# Antibody Fv design review: a Wzt C-terminal domain-containing protein

Target, a Wzt C-terminal domain-containing protein from Chloroflexota: MEINLFNDASLVPQPKHKVKIEDFRVTPYSDRFRVKVNLKLTPFQERPNLVITAHRSDGLQVSDLDVIATMHYDNEFTMHIRGLDNPVGDYTLTAELYYETRNPAQDTCQIAFVIPADDH

Starting Fv, with heavy (HC) and light (LC) chains each numbered sequentially: VH: EVQLVESGGGLVQPGGSLRLSCAASGFTLSSYQMHWVRQAPGKGLEWVAYITPDTGTTSYADSVKGRFTISADTSKNTAYLQMNSLRAEDTAVYYCARGSSIYKGGYYSAPGNVIGYWGQGTLVTVSS VL: DIQMTQSPSSLSASVGDRVTITCRASQSINFLLAWYQQKPGKAPKLLIYSANKLQSGVPSRFSGSRSGTDFTLTISSLQPEDFATYYCQQYFPFPYTFGQGTKVEIK

Modelled complex:
Amino acid sequence: MEINLFNDASLVPQPKHKVKIEDFRVTPYSDRFRVKVNLKLTPFQERPNLVITAHRSDGLQVSDLDVIATMHYDNEFTMHIRGLDNPVGDYTLTAELYYETRNPAQDTCQIAFVIPADDH
Amino acid sequence: EVQLVESGGGLVQPGGSLRLSCAASGFTLSSYQMHWVRQAPGKGLEWVAYITPDTGTTSYADSVKGRFTISADTSKNTAYLQMNSLRAEDTAVYYCARGSSIYKGGYYSAPGNVIGYWGQGTLVTVSS
Amino acid sequence: DIQMTQSPSSLSASVGDRVTITCRASQSINFLLAWYQQKPGKAPKLLIYSANKLQSGVPSRFSGSRSGTDFTLTISSLQPEDFATYYCQQYFPFPYTFGQGTKVEIK
Repeated sequence: MEINLFNDASLVPQPKHKVKIEDFRVTPYSDRFRVKVNLKLTPFQERPNLVITAHRSDGLQVSDLDVIATMHYDNEFTMHIRGLDNPVGDYTLTAELYYETRNPAQDTCQIAFVIPADDH
Repeated sequence: EVQLVESGGGLVQPGGSLRLSCAASGFTLSSYQMHWVRQAPGKGLEWVAYITPDTGTTSYADSVKGRFTISADTSKNTAYLQMNSLRAEDTAVYYCARGSSIYKGGYYSAPGNVIGYWGQGTLVTVSS
Repeated sequence: DIQMTQSPSSLSASVGDRVTITCRASQSINFLLAWYQQKPGKAPKLLIYSANKLQSGVPSRFSGSRSGTDFTLTISSLQPEDFATYYCQQYFPFPYTFGQGTKVEIK
């Protein structure tokens, strides 16, 4: 049994068909080989699955993360950029949320981002 | 609040030059990609150029490459579009627009990737 | 460069109708597509980002969807204030490109 810990109606857990991606952010680390990913979902009654992938502008997949039945609606992950000698460039990050099937996923969100040459 | 005010439009002869200004307020110009988008009378929207003021990175539509130069003066919180070798087909309302937020040490977000704030536009007429 | 082919170029509909506008990308743009509304004499206004995400303050009668390189803007129940021209725009990769626009007229 879930305990409702929220006074705010926007935080009340929702049935699975109403769950979507509410906030999605990517922050490149100064080392250029990692990115921080923040992914906030609609508070949920049933735990969804997540797939997060990163692609370079030419289509090369450089990172992926699969989360089965995520525990929290507000998530933070670290993802590694793999297979590149120089990670500087333009990328997309894609988050897919699903319960039963990914084709299509129940919700999808994308961000374009840059890993810069001049990092502070 | 966020405002973008374009100026510098007017009538110019083919082959002439004009410089457009975009005065920004309510945000720091160097934290955002800035765009120019134009719309010929009775026609659709055409992206023209962008600048990332922090890095100086620019990109241009093929139709304006070599003739137009986008720039930014972060001390004045103002973006510019220098238009040279103007042609009749450059006649349009020119919009300044704020695009993707790009910070050193900041984050990217899905709503932050898009052109969300537009100026009122300034008319450029290229005619004999 | 990516061409965005928008259809129809214009349509007429009655208040309360379901209206559908489509946009096709000449190659994959994943979900990096926005929809804009433009009223005469005004700057464009963002409606949809990331193909299907509703911008804050936009009425819920607007929605977006994607099937491969085909994108759809739907107005579930057309209102008088929805008289406007609508544009799709891809925002990755460069250069950014717009569809040619769809003029929606109220009968």

All structures and all effects of sequence changes described here are computed predictions, not measurements.

## 1. HC K104G + LC L32F

HC Lys104, in CDR-H3, has no stable contact with the target, while LC Leu32, in CDR-L1, rests against target Gln110. Swapping in glycine and phenylalanine is predicted to leave the Fv a weaker binder, so the starting design remains the reference.

The mutant docks differently, with HC Gly104 forming backbone hydrogen bonds to target Val26 and Ala112, and LC Phe32 touching target Thr92 and Gln110. Glycine's flexibility may permit this arrangement, but the new contacts do not explain the decline.

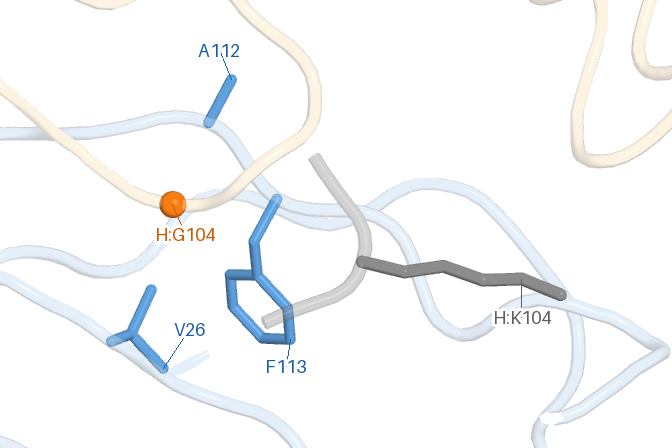
HC K104G near target Val26, Ala112 and Phe113, with the old binder overlaid on the new pose, the old side chain gray, the new residue orange and the target blue. Dashes in these pictures mark polar contacts in a single prediction; only those that persist from model to model count as bonds in the text.

## 2. HC Y107Q + HC A110Y + LC L32W + LC S50I

In CDR-H3, HC Tyr107 lies against target Arg25, and HC Ala110 grazes target Phe24 and the Cys109–Ile111 stretch. LC Leu32 touches target Gln110, whose backbone hydrogen-bonds with LC Ser50 of CDR-L2. The modelled complex binds far less tightly than the reference.

No reliable docking emerges. Three swaps add bulk around the same target strand and one of them removes a bonding hydroxyl, so crowding is plausible, though no single swap can be blamed.

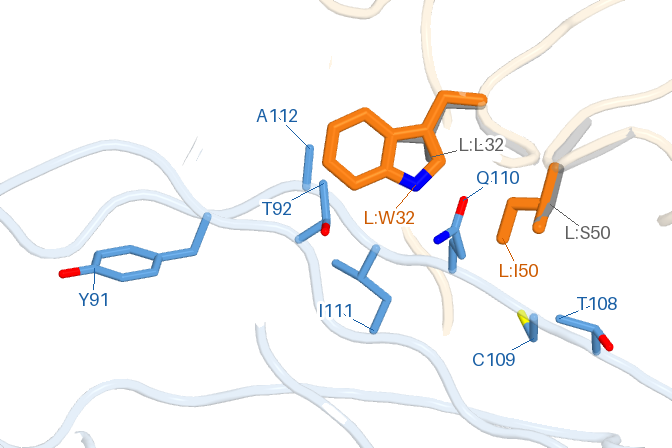
LC L32W + LC S50I overlaid on the reference pose, near target Thr92 and Thr108–Ala112.

## 3. LC F31E + LC S50Y

LC Phe31 of CDR-L1 packs against target Thr108 and hydrogen-bonds through its backbone to target Gln110, which LC Ser50 also engages. Predicted binding is greatly diminished by this pair of swaps.

The mutant has no dependable placement. Glutamate trades a flat packing surface for a charge, and tyrosine may be too large for the serine's space.

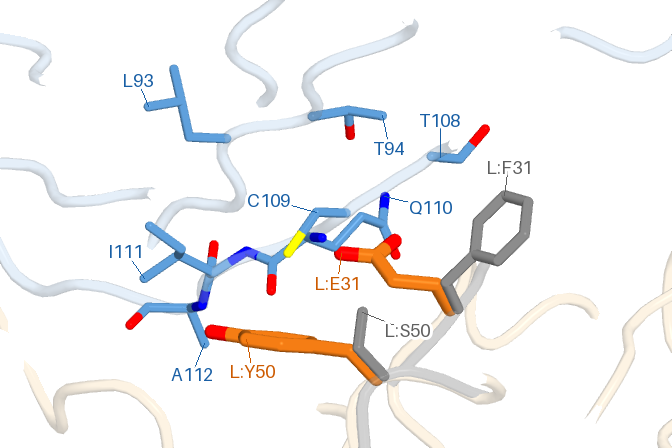
LC F31E + LC S50Y overlaid on the reference pose, beside target Thr94 and Thr108–Ala112.

## 4. HC Y107Q + HC S109F

HC Tyr107 leans on target Arg25, while nearby HC Ser109 only brushes target Phe24, Arg25 and Ile111. The mutant's affinity is predicted to be higher, and it becomes the reference.

HC Gln107 hydrogen-bonds to target Arg25 and Thr27, and HC Phe109 takes over the packing on that arginine. The pair probably divides the work well, with an amide for polar groups and a ring for arginine's long side chain.

The pose also shifts. HC Tyr50 gains a hydrogen bond to target Asp90, LC Phe31 reaches target Thr94 and LC Phe92 reaches target His55. HC Asn113 loses its packing on target Ile111 and its bond to target Ala112, and LC Asn30 leaves target Gln110.

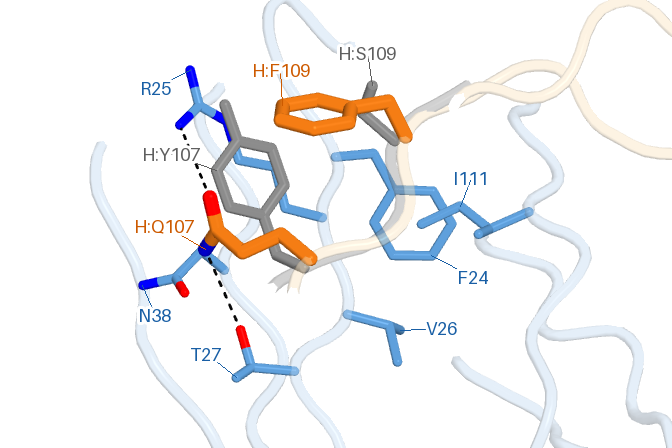
HC Y107Q + HC S109F beside target Phe24–Thr27, Asn38 and Ile111.

## 5. HC T55E + HC Y108F

HC Thr55, in CDR-H2, touches target Val114. HC Tyr108, in CDR-H3, pairs its backbone with target Val26 and sets its ring against target Pro28, Phe113 and Val114. These swaps are expected to leave the Fv a much weaker binder.

The model finds no convincing pose. A charge beside the valine may be unfavorable, or the tyrosine hydroxyl may matter; this mutant cannot separate the two.

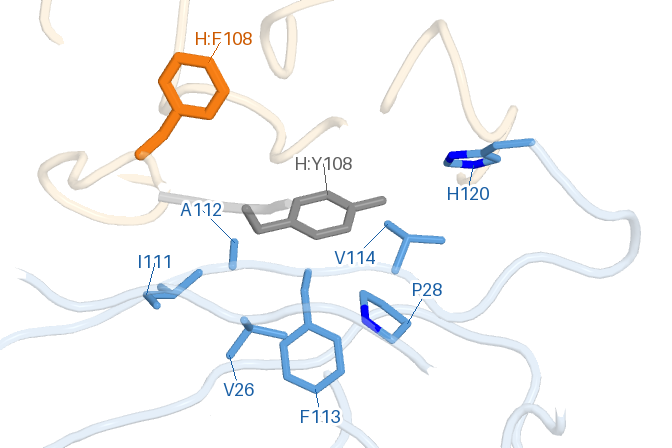
HC Y108F overlaid on the reference pose, among target Val26, Pro28, Phe113, Val114 and His120.

## 6. HC T52M + HC Y108T + HC A110E + LC F92S

HC Thr52 of CDR-H2 contacts target Val114, HC Tyr108 covers the hydrophobic patch beside it, and HC Ala110 meets target Phe24. LC Phe92 of CDR-L3 lies on target His55 and Gly59. The complex is computed to bind much less tightly than the reference.

Its docking is uncertain. Removing two aromatic rings while placing a charge beside a phenylalanine probably sacrifices too much nonpolar packing.

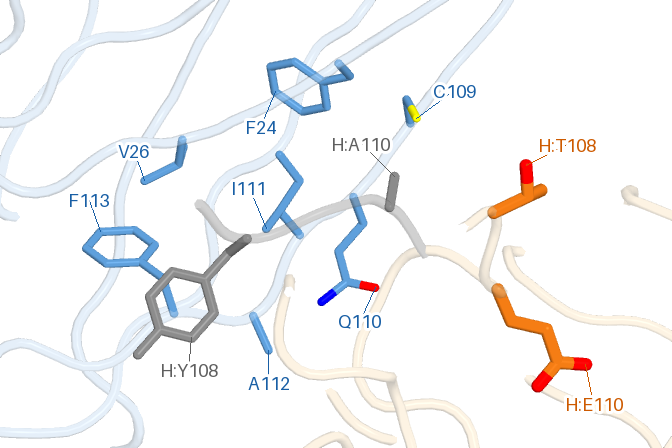
HC Y108T + HC A110E overlaid on the reference pose, near target Phe24, Val26 and Cys109–Phe113.

## 7. HC T55V + LC F31I

HC Thr55 sits against target Val114, and LC Phe31 spans target Thr94, Glu96, Thr108, Cys109 and Gln110. Modelled binding is diminished by these swaps.

HC Val55 keeps target Val114 and adds Pro116, but LC Ile31 retains only target Thr108. The likelier cause is the lost ring, since a branched side chain covers neighboring strands less well than a broad, flat one.

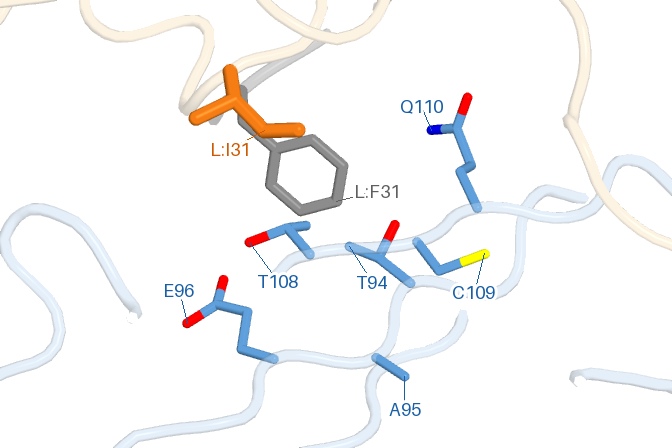
LC F31I facing target Thr94–Glu96 and Thr108–Gln110.

## 8. HC Y50N + HC S101M + HC Y108F + HC A110M

HC Tyr50 of CDR-H2 packs and hydrogen-bonds with target Asp90. In CDR-H3, HC Ser101 skims target Ala112, HC Tyr108 holds target Val26 and the hydrophobic patch, and HC Ala110 touches target Phe24. The mutant's predicted affinity is far lower than the reference's.

Neither HC Asn50 nor HC Met101 makes a lasting contact. HC Phe108 preserves the tyrosine's contacts, and HC Met110 forms a backbone bond with target Phe24 and packs on target Phe24 and Cys109. Losing the aspartate bond may contribute, as asparagine has a much shorter reach than tyrosine.

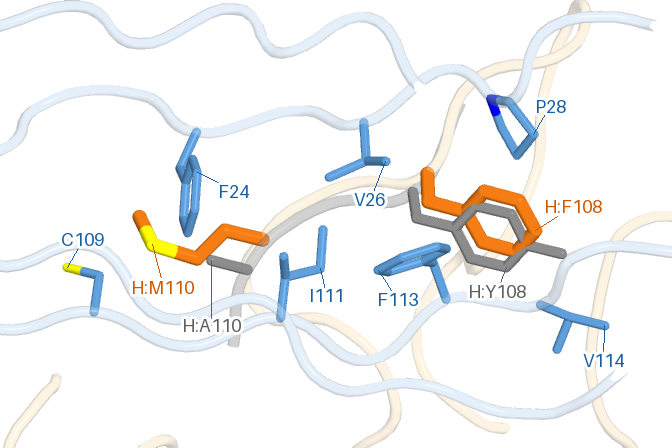
HC Y108F + HC A110M near target Phe24, Val26, Pro28, Cys109, Phe113 and Val114.

## 9. HC Y108F + HC G112Q

HC Tyr108 grips target Val26 and the adjoining patch, while HC Gly112, also in CDR-H3, hydrogen-bonds through its backbone to target Gln110. The two swaps are predicted to leave a far weaker binder.

HC Phe108 again keeps its contacts, whereas HC Gln112 disengages. The loop may need glycine's small size or backbone freedom here. However, every mutant with HC Y108F has fared badly, so the missing hydroxyl also remains suspect.

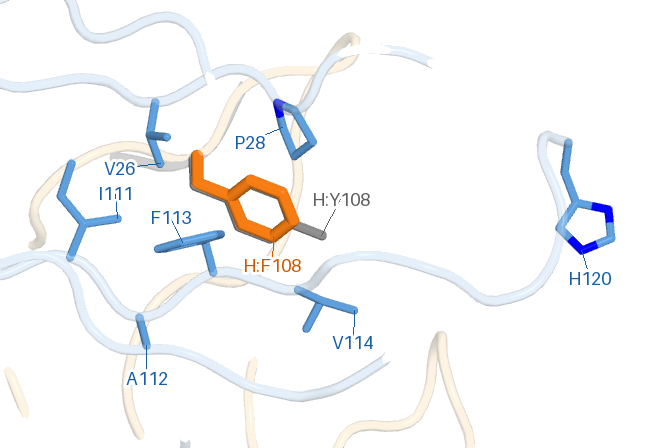
HC Y108F among target Val26, Pro28, Ile111–Val114 and His120.

## 10. HC G112V + LC L32P

Both original residues engage target Gln110, HC Gly112 by backbone bonds and LC Leu32 by packing. The predicted complex binds far less tightly than the reference.

No trustworthy pose results. Valine and proline both restrict the backbone and could distort their loops. This fits a preference for glycine at HC 112 without isolating it.

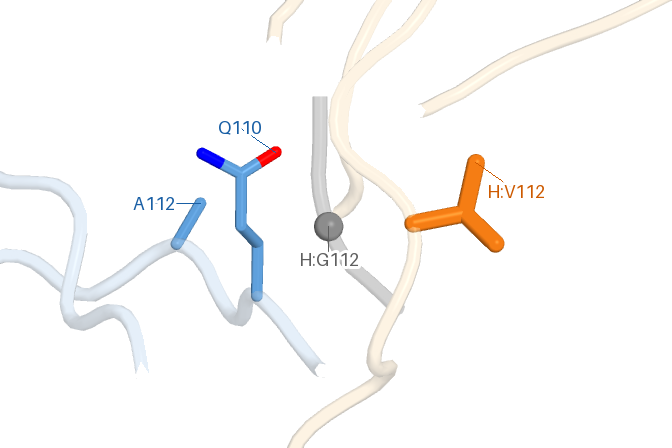
HC G112V with target Gln110 and Ala112.

## 11. HC T57S + LC N30Y

HC Thr57 of CDR-H2 rests on target Asp90, and LC Asn30 of CDR-L1 scarcely reaches target Thr94 and Glu96. Computed binding is enhanced, making this mutant the reference.

HC Ser57 hydrogen-bonds to target Asp90, perhaps because its hydroxyl turns more freely without threonine's methyl. The longer LC Tyr30 packs and hydrogen-bonds with target His55. HC Ser101 also gains a bond to the backbone of target Ala112. Either swap, or both, could account for the gain.

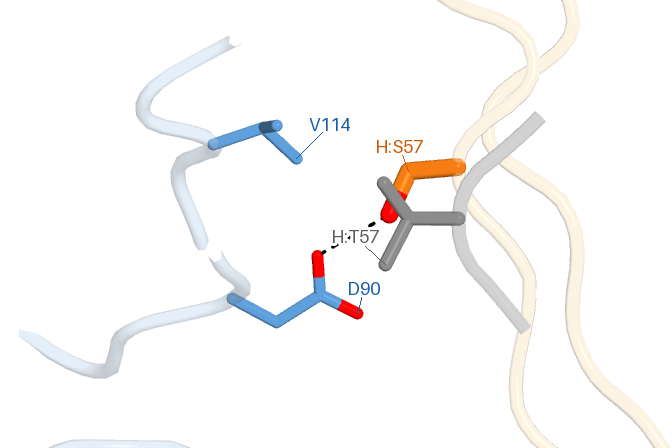
HC T57S beside target Asp90 and Val114.

## 12. HC Q107E + LC Y30F

HC Gln107 hydrogen-bonds to target Arg25 and Thr27, and LC Tyr30 both packs and bonds with target His55. The mutant's expected affinity is about the same, and the reference is unchanged.

HC Glu107 forms a salt bridge with target Arg25 but gives up Thr27. LC Phe30 keeps the histidine packing without the hydrogen bond, and HC Ala110 loses its packing on target Phe24. The ring at LC 30 may matter more than its hydroxyl, unless the salt bridge masks a loss.

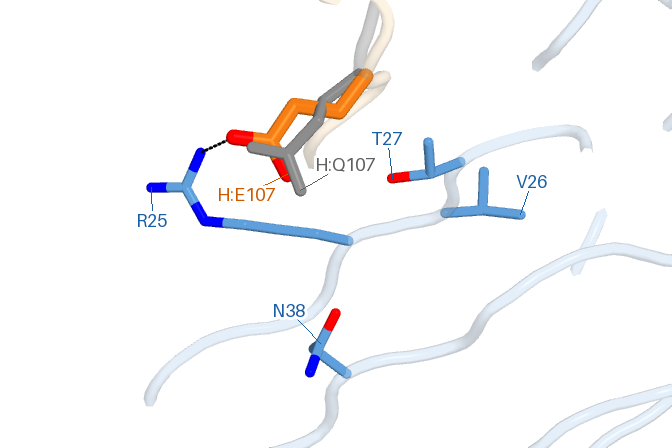
HC Q107E beside target Arg25, Val26, Thr27 and Asn38.

## 13. HC Y50K + HC T52A + HC Y103F + LC F92S

In this reference, HC Tyr50 only grazes target Asp90, and HC Thr52 packs on target Val114. HC Tyr103 of CDR-H3 packs and hydrogen-bonds with target His120, while LC Phe92 covers target His55 and Gly59. These swaps are expected to leave the Fv a much weaker binder.

HC Lys50 gains a salt bridge to target Asp90, but HC Ala52 nearly loses the valine and HC Phe103 has no consistent contact. LC Ser92 merely brushes target Ser57 and Thr92, and LC Tyr30 loses its bond to target His55. The salt bridge apparently cannot offset these combined losses.

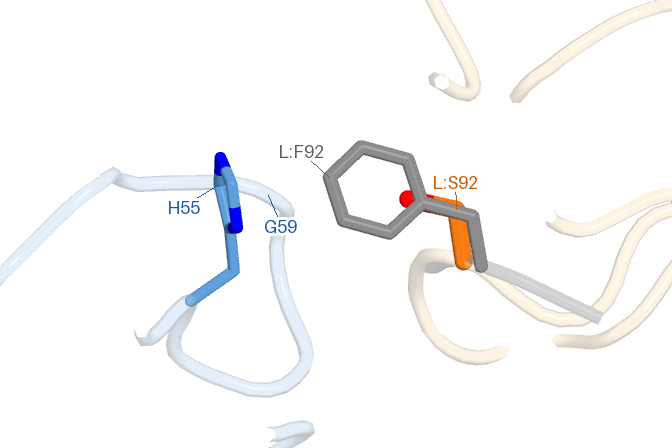
LC F92S near target His55 and Gly59.

## 14. HC T52S + HC D54L + HC T55S + HC P111S

In CDR-H2, HC Thr52 packs on target Val114, HC Asp54 hydrogen-bonds to target His120, and HC Thr55 touches that histidine. HC Pro111 of CDR-H3 skims target Gln110. The complex is predicted to bind more tightly, and the mutant becomes the reference.

HC Ser52 and HC Ser55 only graze target Val114, the latter also Pro116. HC Leu54 hardly reaches target His120, and HC Ser111 makes no sustained contact. These sparser contacts do not explain the gain, which might come from loops settling more easily.

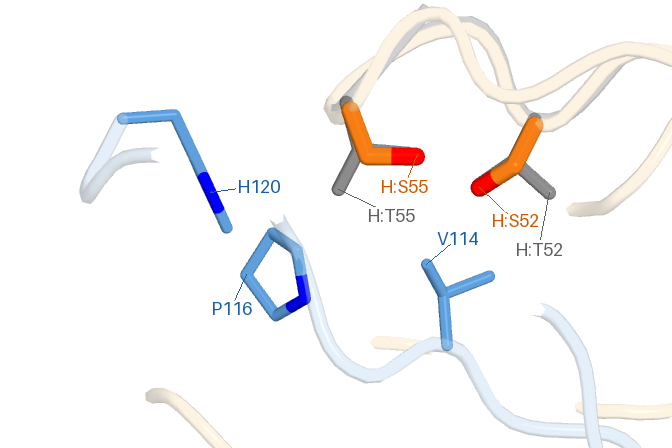
HC T55S + HC T52S near target Val114, Pro116 and His120.

## The resulting design

Mutant 14 is the best overall, with a confidently modelled interface and far better predicted binding than the start. It carries HC T52S + D54L + T55S + T57S + Y107Q + S109F + P111S and LC N30Y.

Final sequence: VH: EVQLVESGGGLVQPGGSLRLSCAASGFTLSSYQMHWVRQAPGKGLEWVAYISPLSGSTSYADSVKGRFTISADTSKNTAYLQMNSLRAEDTAVYYCARGSSIYKGGQYFASGNVIGYWGQGTLVTVSS VL: DIQMTQSPSSLSASVGDRVTITCRASQSIYFLLAWYQQKPGKAPKLLIYSANKLQSGVPSRFSGSRSGTDFTLTISSLQPEDFATYYCQQYFPFPYTFGQGTKVEIK

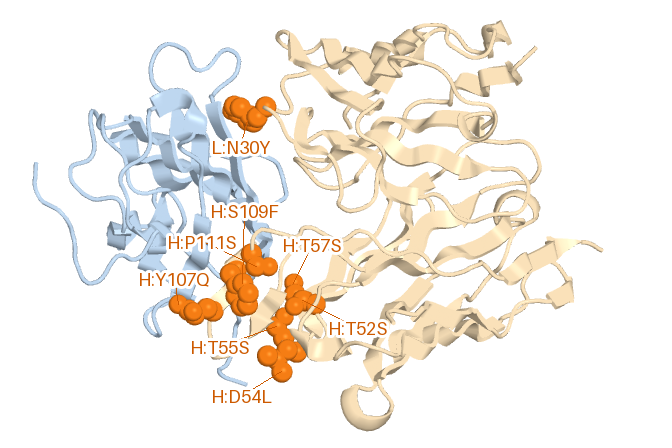
The final complex, with the target pale blue, the binder pale orange and side chains that differ from the start as orange spheres.

## What this target wants

The predictions favor a CDR-H3 that pairs with the target's Phe24–Val26 strand through the backbones of HC Tyr108 and HC Ala110. The tyrosine ring also covers target Pro28, Phe113 and Val114. Target Arg25 suits a polar or acidic partner at HC 107 together with a ring at HC 109.

On the light chain, they favor aromatics at LC 30 and LC 92 around target His55, and at LC 31 across target Thr94, Glu96 and Thr108–Gln110. LC Leu32 adds packing, LC Lys53 pairs with target Asp107, and LC Pro93 and LC Phe94 meet the target's Ser57–Asp58 loop. Hydroxyls serve target Asp90, from HC Tyr50 and HC Ser57, and the backbone of target Ala112, from HC Ser101. Close contact from HC 52, 54 and 55 appears dispensable.

The predictions disfavor removing the rings at LC 31 and LC 92, replacing HC Tyr50, Tyr108, Ala110 or Gly112, and enlarging LC 32 or LC 50. Every swap was tested in combination, so these are patterns across mutants rather than isolated effects.